Designing a minibinder for a mycobacterial ANTAR domain protein

The surface this binder covers is a patch of helices on an ANTAR domain-containing protein from Mycobacteriaceae, with hydrophobic side chains running through it and acidic ones along its edges. The binder is an 81-residue miniprotein with three helices. All structures and effects described here are model-based predictions, and none has been tested in an experiment.

Target sequence: MHRESSHVLAQTLGDLAVEMQAKADSQDTLQTIVNAAADIVPGARWAGISLLDGERVVVKVPTDPIVAKLEDLQVELGDGPCLTALRDQRTVRIEDTKSDTRWPQFADQAAELGVRSVLSFQLSVQQGNLGALNVYGTEAGVFGDDSVETGAILAQHAAVAMAGSAAAVQFQTGLASRDVIGQAKGLLMQRDNLTGVQAFAMLTRASQETNMKLADVARWLVSEHEEGLSRSD

Starting binder: MIEDAFFALELFIQLLEILLAIREFLKKPGDENKKIARKLVKKYREILEIVRDHAPDDPPVKKKIKVYERIIEREEEKIKE

Folding the sequences together gives this model.
């Protein structure tokens, strides 16, 4: 009874600790949240998470190319439900893109792509409110109070996932940059006899000291290595 | 502790992963898929109890637990004949 409960709890926590280490990459966590949003938010067909740095999209985690297109469109227009959620409201709902007058250019393009309902949730990240979880439905009026409640919880999870400093740096560089960061890490491990953790810390430090994005530091190091093979100095 | 919010996040992410798996198995016909889904529901509820037992009396956490409970109840109804 008491011993059995403690054993079960300890075993469950051990399993979760292994899963926690495997999920330390916040990008994988955000992908799980987005996949869940598209599946479990009532009325949802597609979802995505975007981080905005001014007018630049830094991280994009879409379930479908349509989502990526609509998120990019808002940045191009400088307006839309996501940007409005960031500036003025915490959650924005479009009941029907064919009749919404708040963002006519966004709504026209969304309707053309078959998106009829939209929910946008602000992500509260530590360095500012520059992210959103967006959920899209193919029929008008599909998002009710249950949809808003579920989506808000998923947005809260995303915000917490992004609070980690190392994971936030990786998200700024995007998914395509993970490979080059791995290459730069490997180069440092060999050249300086470092562990993977030490090599990553060195890249992060260089990124901070130069005010360059981590992926850009990584690309520079890989480039310099390849050029250094043909240089005497 | 400092890690309590991060620990709770990882439990909720585990619930989402299990939930997605449950829904995937329930899309497929067959008693074997229902059997697997029932095992996953059991795991889901074990983790939800861990969240309840270790979450402080915090209204935002209680609201999250209620939403996850409502979601799994809907999946359990689908498993019933």
């Amino acid at each position: 009874m008491h011993r059995e409960s403690s054993h079960v709890l300890a075993q469950t926590l051990g399993d979760l600790a292994v899963e926690m280490q495997a999920k330390a990459d916040s990008q994988d966590t955000l992908q799980t949240i987005v996949n869940a949003a598209a599946d479990i938010v009532p009325g949802a067909r597609w979802a995505g998470i975007s981080l905005l740095d001014g007018e630049r999209v830094v991280v994009k985690v879409p379930t479908d190319p349509i989502v990526a297109k609509l998120e990019d469109l808002q940045v191009e227009l400088g307006d839309g439900p996501c940007l409005t959620a960031l500036r003025d409201q915490r959650t924005v709902r479009i009941e029907d893109t064919k009749s919404d007058t708040r963002w006519p250019q966004f709504a026209d393009q969304a309707a053309e792509l078959g998106v009829r309902s939209v929910l946008s949730f602000q992500l509260s990240v530590q360095q500012g409110n520059l992210g959103a979880l967006n959920v899209y439905g193919t029929e008008a009026g599909v998002f009710g109070d249950d949809s808003v409640e579920t989506g808000a919880i998923l947005a809260q999870h995303a915000a917490v996932a992004m609070a980690g400093s190392a994971a936030a740096v990786q998200f700024q560089t995007g998914l395509a940059s993970r490979d080059v960061i791995g290459q730069a890490k490997g180069l440092l491990m060999q050249r300086d006899n470092l562990t993977g953790v030490q090599a990553f810390a060195m890249l992060t430090r260089a990124s901070q000291e130069t005010n360059m994005k981590l992926a850009d530091v990584a690309r520079w190091l890989v480039s310099e290595h390849e050029e250094g093979l043909s240089r005497s100095d | 502790m400092i890690e309590d919010a991060f620990f709770a996040l990882e439990l909720f992410i585990q619930l989402l992963e299990i939930l997605l798996a449950i829904r995937e198995f329930l899309k497929k016909p067959g008693d074997e898929n229902k059997k697997i889904a029932r095992k996953l529901v059991k795991k889901y509820r074990e983790i939800l109890e861990i969240v309840r037992d270790h979450a402080p009396d915090d209204p935002p956490v209680k609201k999250k637990i209620k939403v996850y409970e409502r979601i799994i109840e809907r999946e359990e109804e689908k498993i019933k004949e």

At the start, the binder's first helix lies across the target from Thr29 to Ile40 and from Leu154 to Ala161, while its third helix runs along target residues Asp146 to His157. Every edit is to the binder, and each variant is built from and compared with the incumbent, the best design so far.

Can I order I13L with E17Y without worrying about losing binding? No, predicted binding drops sharply, and the model cannot place the variant reliably. In the incumbent, binder Ile13 packs against target Thr29, Thr32 and Ile33, while binder Glu17 only grazes Thr32. Leucine branches differently from isoleucine, and tyrosine replaces a charge with a bulky ring, so either could spoil the fit.

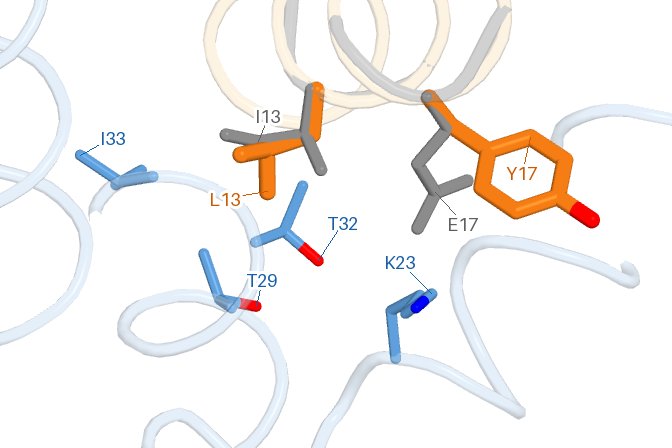
I13L and E17Y are overlaid near target Thr29, Thr32 and Ile33, with old side chains gray, new ones orange and target residues blue. Here and below, any dashes link polar atoms that lie close in one sampled model; only those that persist from model to model count as bonds in the text.

Quick check on F6L, F7Y, K39E and V67L: gain, loss or wash? A predicted gain, and this variant becomes the incumbent. Binder Leu6 rests on target Gly164, where phenylalanine had no lasting contact. On the third helix, Leu67 keeps valine's contact with target Ile153 and trades Glu149 for Thr150. Binder Tyr7 and Glu39, like their predecessors, stay off the target. The pose shifts, and binder Arg70 and Arg74 lose their salt bridges to target Asp146. Better nonpolar packing may outweigh that loss, though no single edit can claim the credit.

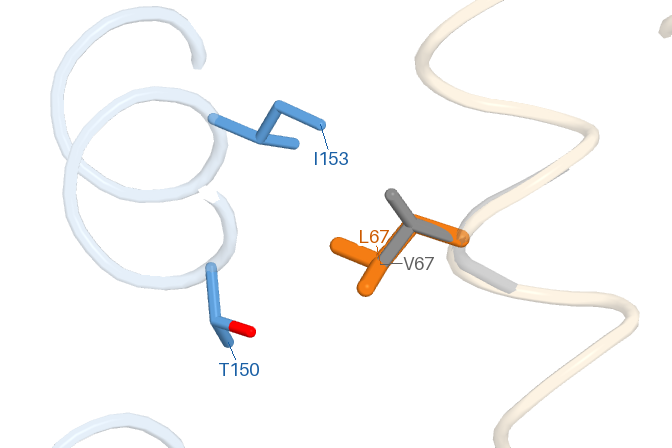
V67L is overlaid beside target Thr150 and Ile153.

In which direction does E46A with P60L push binding? Neither way; the prediction stays about level and the incumbent stands. Neither position holds a steady contact before or after. The pose moves and binder Lys64 loses its hydrogen bond to target Gln156, which suggests that this bond is dispensable.

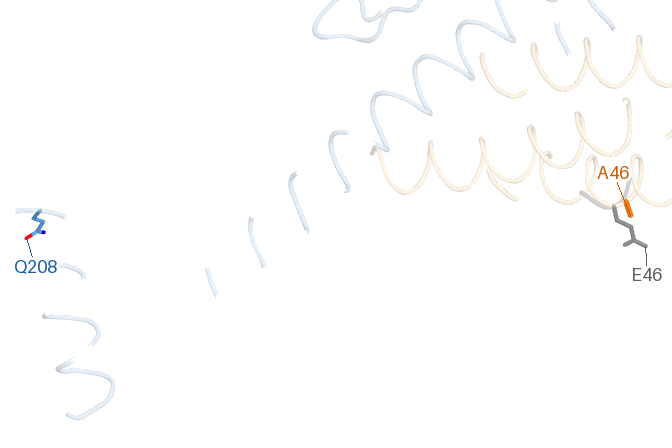
E46A is shown with target Gln208.

Is E17I with P60L safe to order? No, binding is expected to fall steeply, and no dependable pose emerges. Since P60L was tolerated alongside E46A, suspicion falls on E17I. Isoleucine branches close to the backbone and may sit awkwardly by target Thr32, but the glancing contact of binder Glu17 there hardly explains so large an effect.

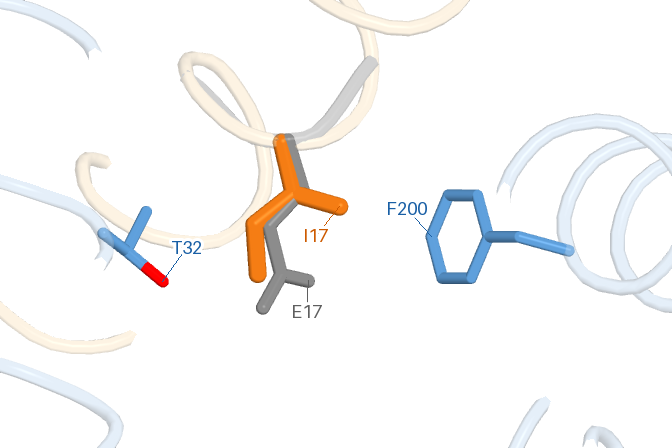
E17I is overlaid near target Thr32 and Phe200.

Are F12M, E17L, R23K and E24G together a gain, a loss or a wash? A large predicted loss, with no trustworthy pose. The variant removes the binder ring that leans on target His157, replaces Glu17 again, and shortens the side chain that forms a salt bridge with target Asp39. Binder Glu24 has no stable contact, but glycine there could loosen the first helix. The causes cannot be separated.

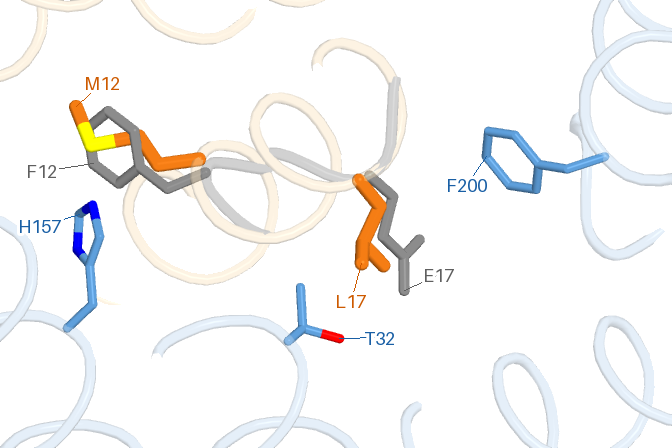
E17L and F12M are overlaid near target Thr32, His157 and Phe200.

Which way do E3Y, L9F, E10W and L67T move binding? Downward in the prediction, though a shifted pose survives. Binder Phe9 keeps leucine's contacts with target His157, Val160 and Ala161 and adds Thr29. However, the smaller, more polar Thr67 holds target Ile153 but lets go of Thr150, and binder Leu6 leaves Gly164. Tyr3 and Trp10 find no steady partner. The added bulk apparently fails to make up for packing lost elsewhere.

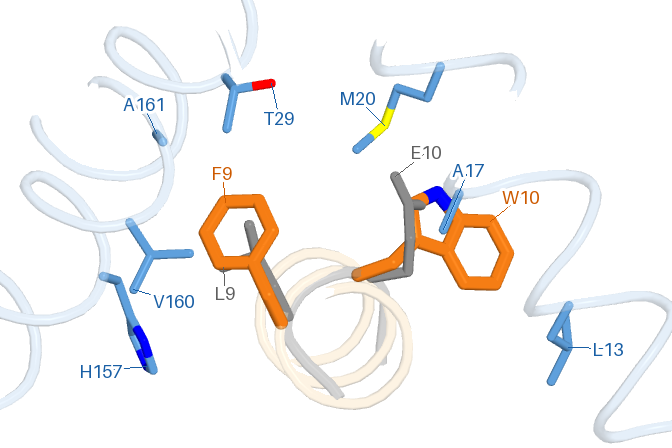
L9F and E10W are overlaid near target Met20, Thr29, His157, Val160 and Ala161.

Can I order E3M, E24M, K28H and L67H and expect to keep binding? No, predicted binding falls heavily and the placement becomes uncertain. Binder Glu3 only brushes target Phe171, and Glu24 and the loop residue Lys28 have no regular partners. That makes L67H the likeliest cause, since it puts a rigid, polar ring where leucine nestles against target Thr150 and Ile153.

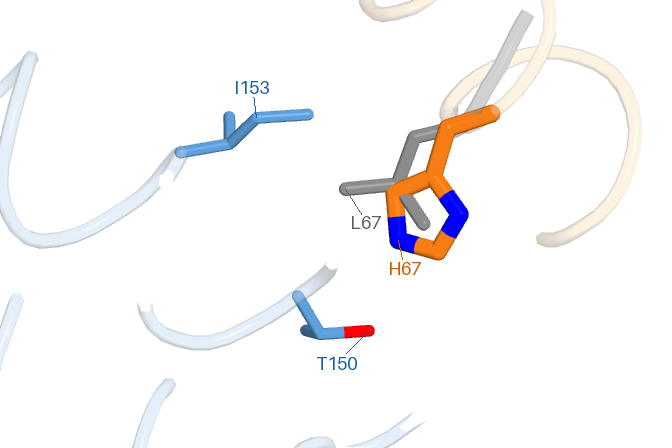
L67H is overlaid beside target Thr150 and Ile153.

Quick check on L20M with P60L: gain, loss or wash? The model predicts a gain, and both edits pass into the new incumbent. In a shifted pose, binder Met20 keeps leucine's contacts with target Ala36 and Asp39 and regains one with Asn35 that the starting design had. Methionine's longer, flexible chain plausibly suits this partly polar edge. Binder Leu60 makes no steady contact, so L20M is the likelier contributor, although it is never tried alone.

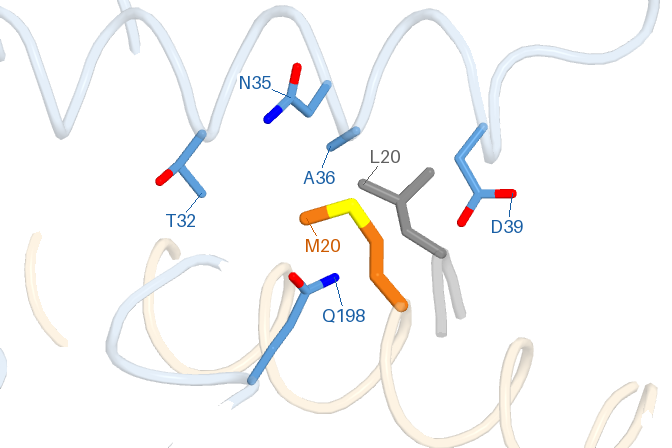
L20M is shown with target Thr32, Asn35, Ala36 and Asp39.

In which direction does I2M with E49R push binding? Nowhere much; modelled binding holds, and the incumbent stays. The pose shifts, and binder Met2 skims target Ala163 and Gly164 much as isoleucine skimmed Ala163. Position 49, on the binder's second helix, stays clear of the target with either charge. Both sites seem too peripheral for these edits to matter.

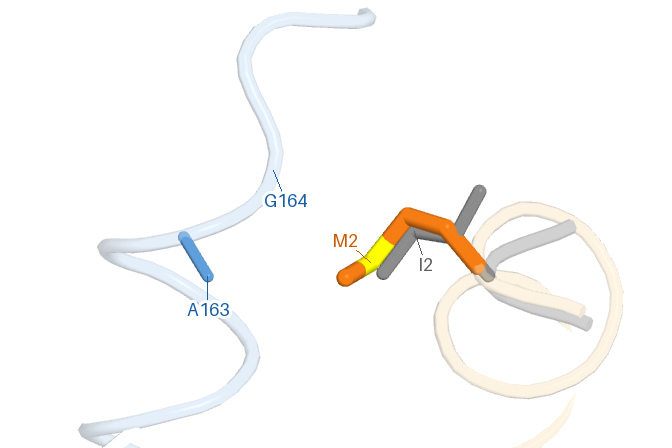
I2M is overlaid near target Ala163 and Gly164.

Can I order Q14M with E39K without putting binding at risk? No, binding is predicted to drop. Binder Gln14 packs against target Leu13, and methionine loses that contact despite being more hydrophobic. E39K restores the starting lysine at a position that touches the target in neither form. The pose moves and binder Leu60 meets target Gln156, evidently without making up the difference. The lost Leu13 contact is a plausible cause, but the charge reversal may contribute.

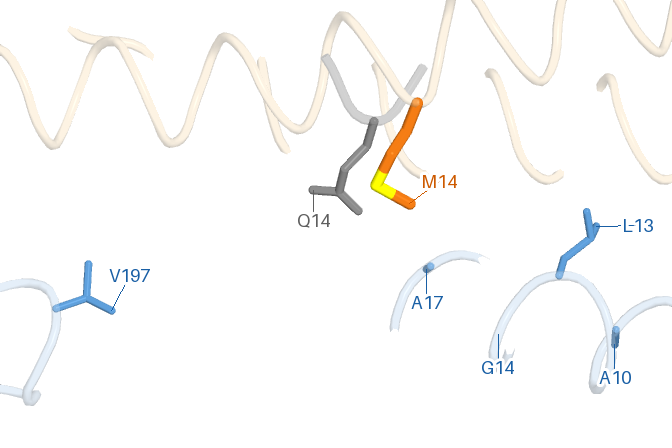
Q14M is shown with target Ala10, Leu13, Gly14 and Ala17.

Is L9R with K43L a gain, a loss or a wash? A severe loss in the model, which finds no convincing pose. Binder Leu9 sits against target His157, Val160 and Ala161, a largely nonpolar patch where an arginine's charge would be costly to bury. Binder Lys43 makes only a faint contact with the target's own Leu9, so L9R is the stronger suspect.

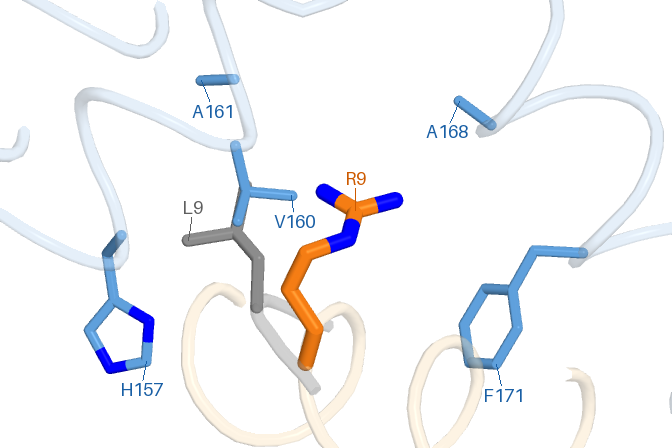
L9R is shown with target His157, Val160 and Ala161.

Where do L9F, L16N, L19M and L67E send binding? Far downward, by prediction, with no reliable placement. Phenylalanine at binder position 9 allowed a pose earlier, which points toward the other edits. Asn16 brings a polar amide to target Ala36 and Leu154, and Glu67 puts a negative charge beside target Glu149. Met19 also alters the side chain that covers target Ile40.

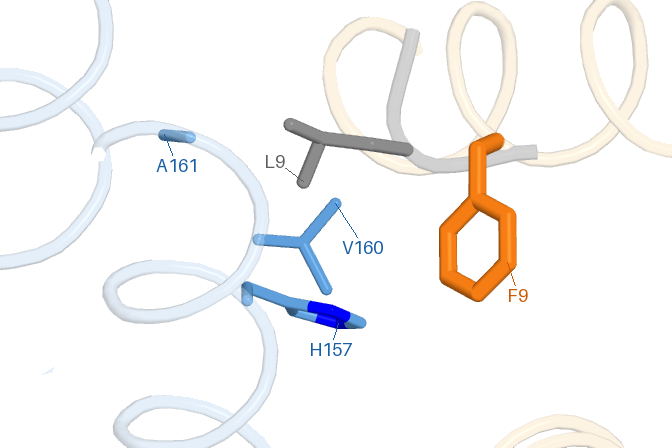
L9F is overlaid near target His157, Val160 and Ala161.

Are L9T, E17I, I36V and E46A safe to order together? No, expected binding plunges and the pose is unresolved. Threonine is probably too short and polar to cover target His157, Val160 and Ala161 as binder Leu9 does. Binder Glu17, which now rests firmly on target Thr32, is replaced too. Binder Ile36 has no steady contact and Glu46 merely grazes target Ser6, so the first-helix edits look more responsible.

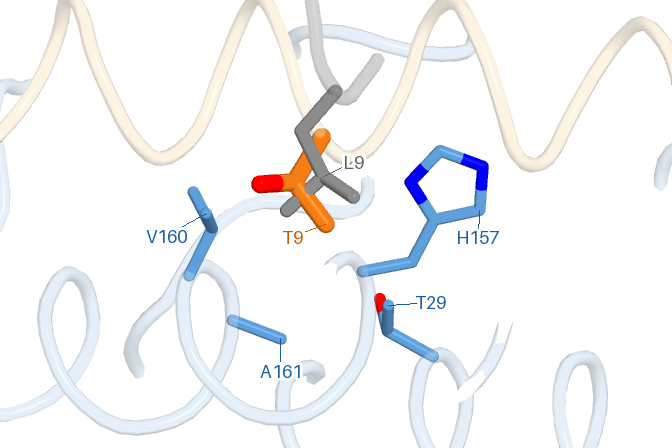
L9T is overlaid near target Thr29, His157, Val160 and Ala161.

Quick check on E3S, K43V, E46V and L67Q: gain, loss or wash? A large computed loss, without a settled pose. Of these binder positions, only 67 makes substantial contact, with target Glu149, Thr150 and Ile153, and glutamine is likely a poor substitute for that nonpolar packing. The valines, which favor helices less than lysine or glutamate, could also weaken the binder's second helix.

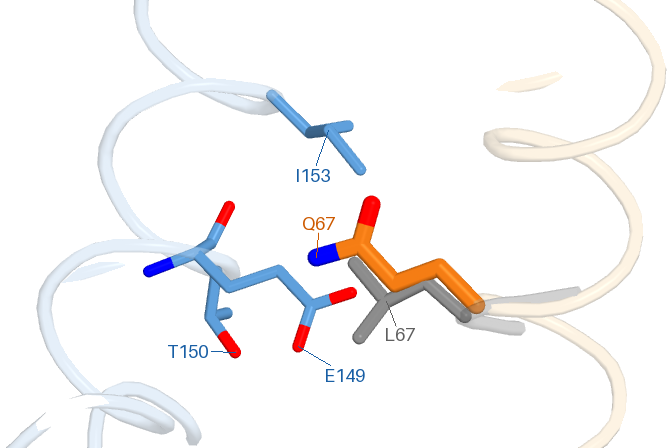
L67Q is overlaid beside target Glu149, Thr150 and Ile153.

In which direction does L16F with E39F push binding? Steeply downward in the model, which cannot dock the variant with confidence. Binder Leu16 fits against target Ala36 and Leu154, while binder Glu39 lies off the interface. Phenylalanine keeps position 16 hydrophobic, so the trouble may be size and shape, although an effect of E39F cannot be excluded.

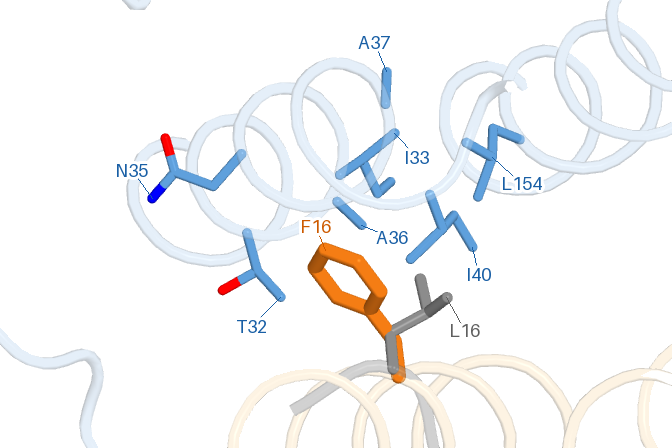
L16F is overlaid among target Ile33, Ala36, Ile40 and Leu154.

Can I order E3Q, I13M, L16K and E32L without worrying about binding? No, the prediction is far weaker and offers no firm pose. Binder Glu3 and Glu32 have no lasting contacts to lose. Lys16, however, brings a charge into the nonpolar site at target Ala36 and Leu154, and Met13 gives up the compact shape that fits target Thr29, Thr32 and Ile33. Either could disrupt the middle of the interface.

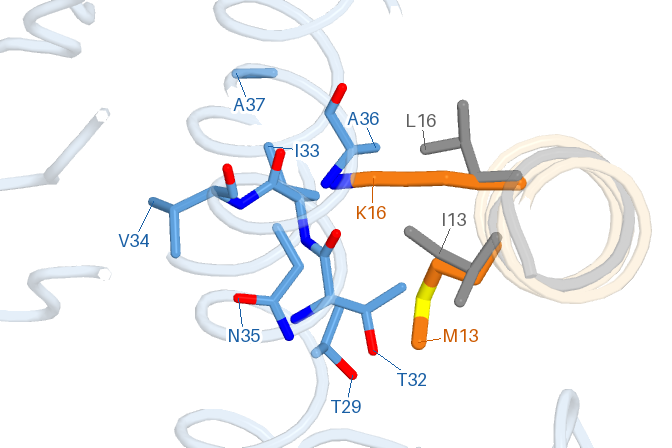
L16K and I13M are overlaid near target Thr29, Thr32, Ile33 and Ala36.

Do L6Y, E10Y, R23Y and I71Y add up to a gain, a loss or a wash? A heavy predicted loss, with no credible pose. Tyrosine cannot reproduce binder Arg23's salt bridge to target Asp39, and may lose its hydrogen bond to that residue's backbone too. Another ring replaces binder Leu6 against target Gly164. Binder Glu10 and Ile71 only brush target Met20 and Ile40, respectively, and larger side chains there might add crowding.

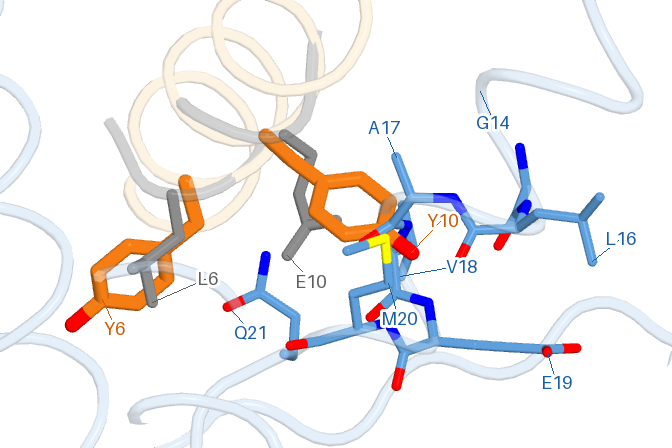
L6Y and E10Y are overlaid near target Leu16, Ala17 and Met20.

The best design overall is the incumbent formed by L20M and P60L, which also carries F6L, F7Y, K39E and V67L. It is predicted to bind better than the starting design, with a confidently modelled interface.

Final binder: MIEDALYALELFIQLLEILMAIREFLKKPGDENKKIARELVKKYREILEIVRDHAPDDPLVKKKIKLYERIIEREEEKIKE

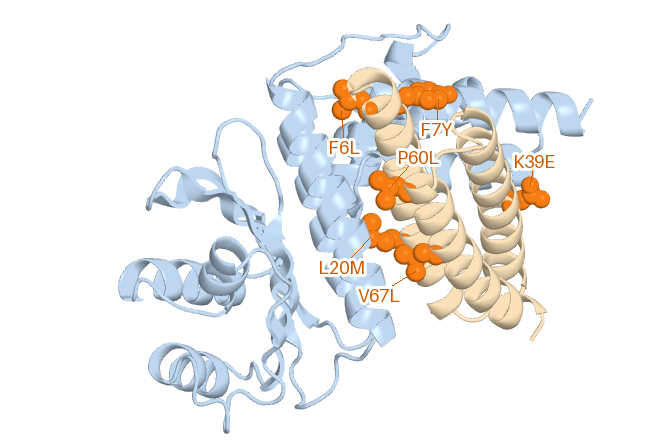
The final complex shows the target in pale blue and the binder in pale orange, with side chains that differ from the start as orange spheres.

The predictions favor a binder whose first helix presents a stripe of medium-sized hydrophobic side chains: Leu9 on target His157, Val160 and Ala161, Ile13 on Thr29, Thr32 and Ile33, and Leu16 on Ala36 and Leu154. Binder Phe12 and Leu19 flank the stripe at target His157 and Ile40, while Leu6 and Met20 extend it to Gly164 and Asn35. On the third helix, leucine at position 67 suits target Thr150 and Ile153.

Around this core, the favored design keeps binder Gln14 against target Leu13, Glu17 against Thr32, and Tyr68 hydrogen-bonded to His157. Arginines meet the acidic rim, with binder Arg23 paired to target Asp39 and, in the final pose, Arg70 to Glu149 and Arg74 to Asp146.

The predictions disfavor polar or charged residues at binder positions 9, 16 and 67, aromatic rings at 9 and 16, hydrophobic replacements for Glu17, and substitutions for Ile13 or Arg23. Because every variant combines edits, these preferences are inferred from patterns across variants. The clearest room for change is at peripheral positions such as 2, 49 and 60.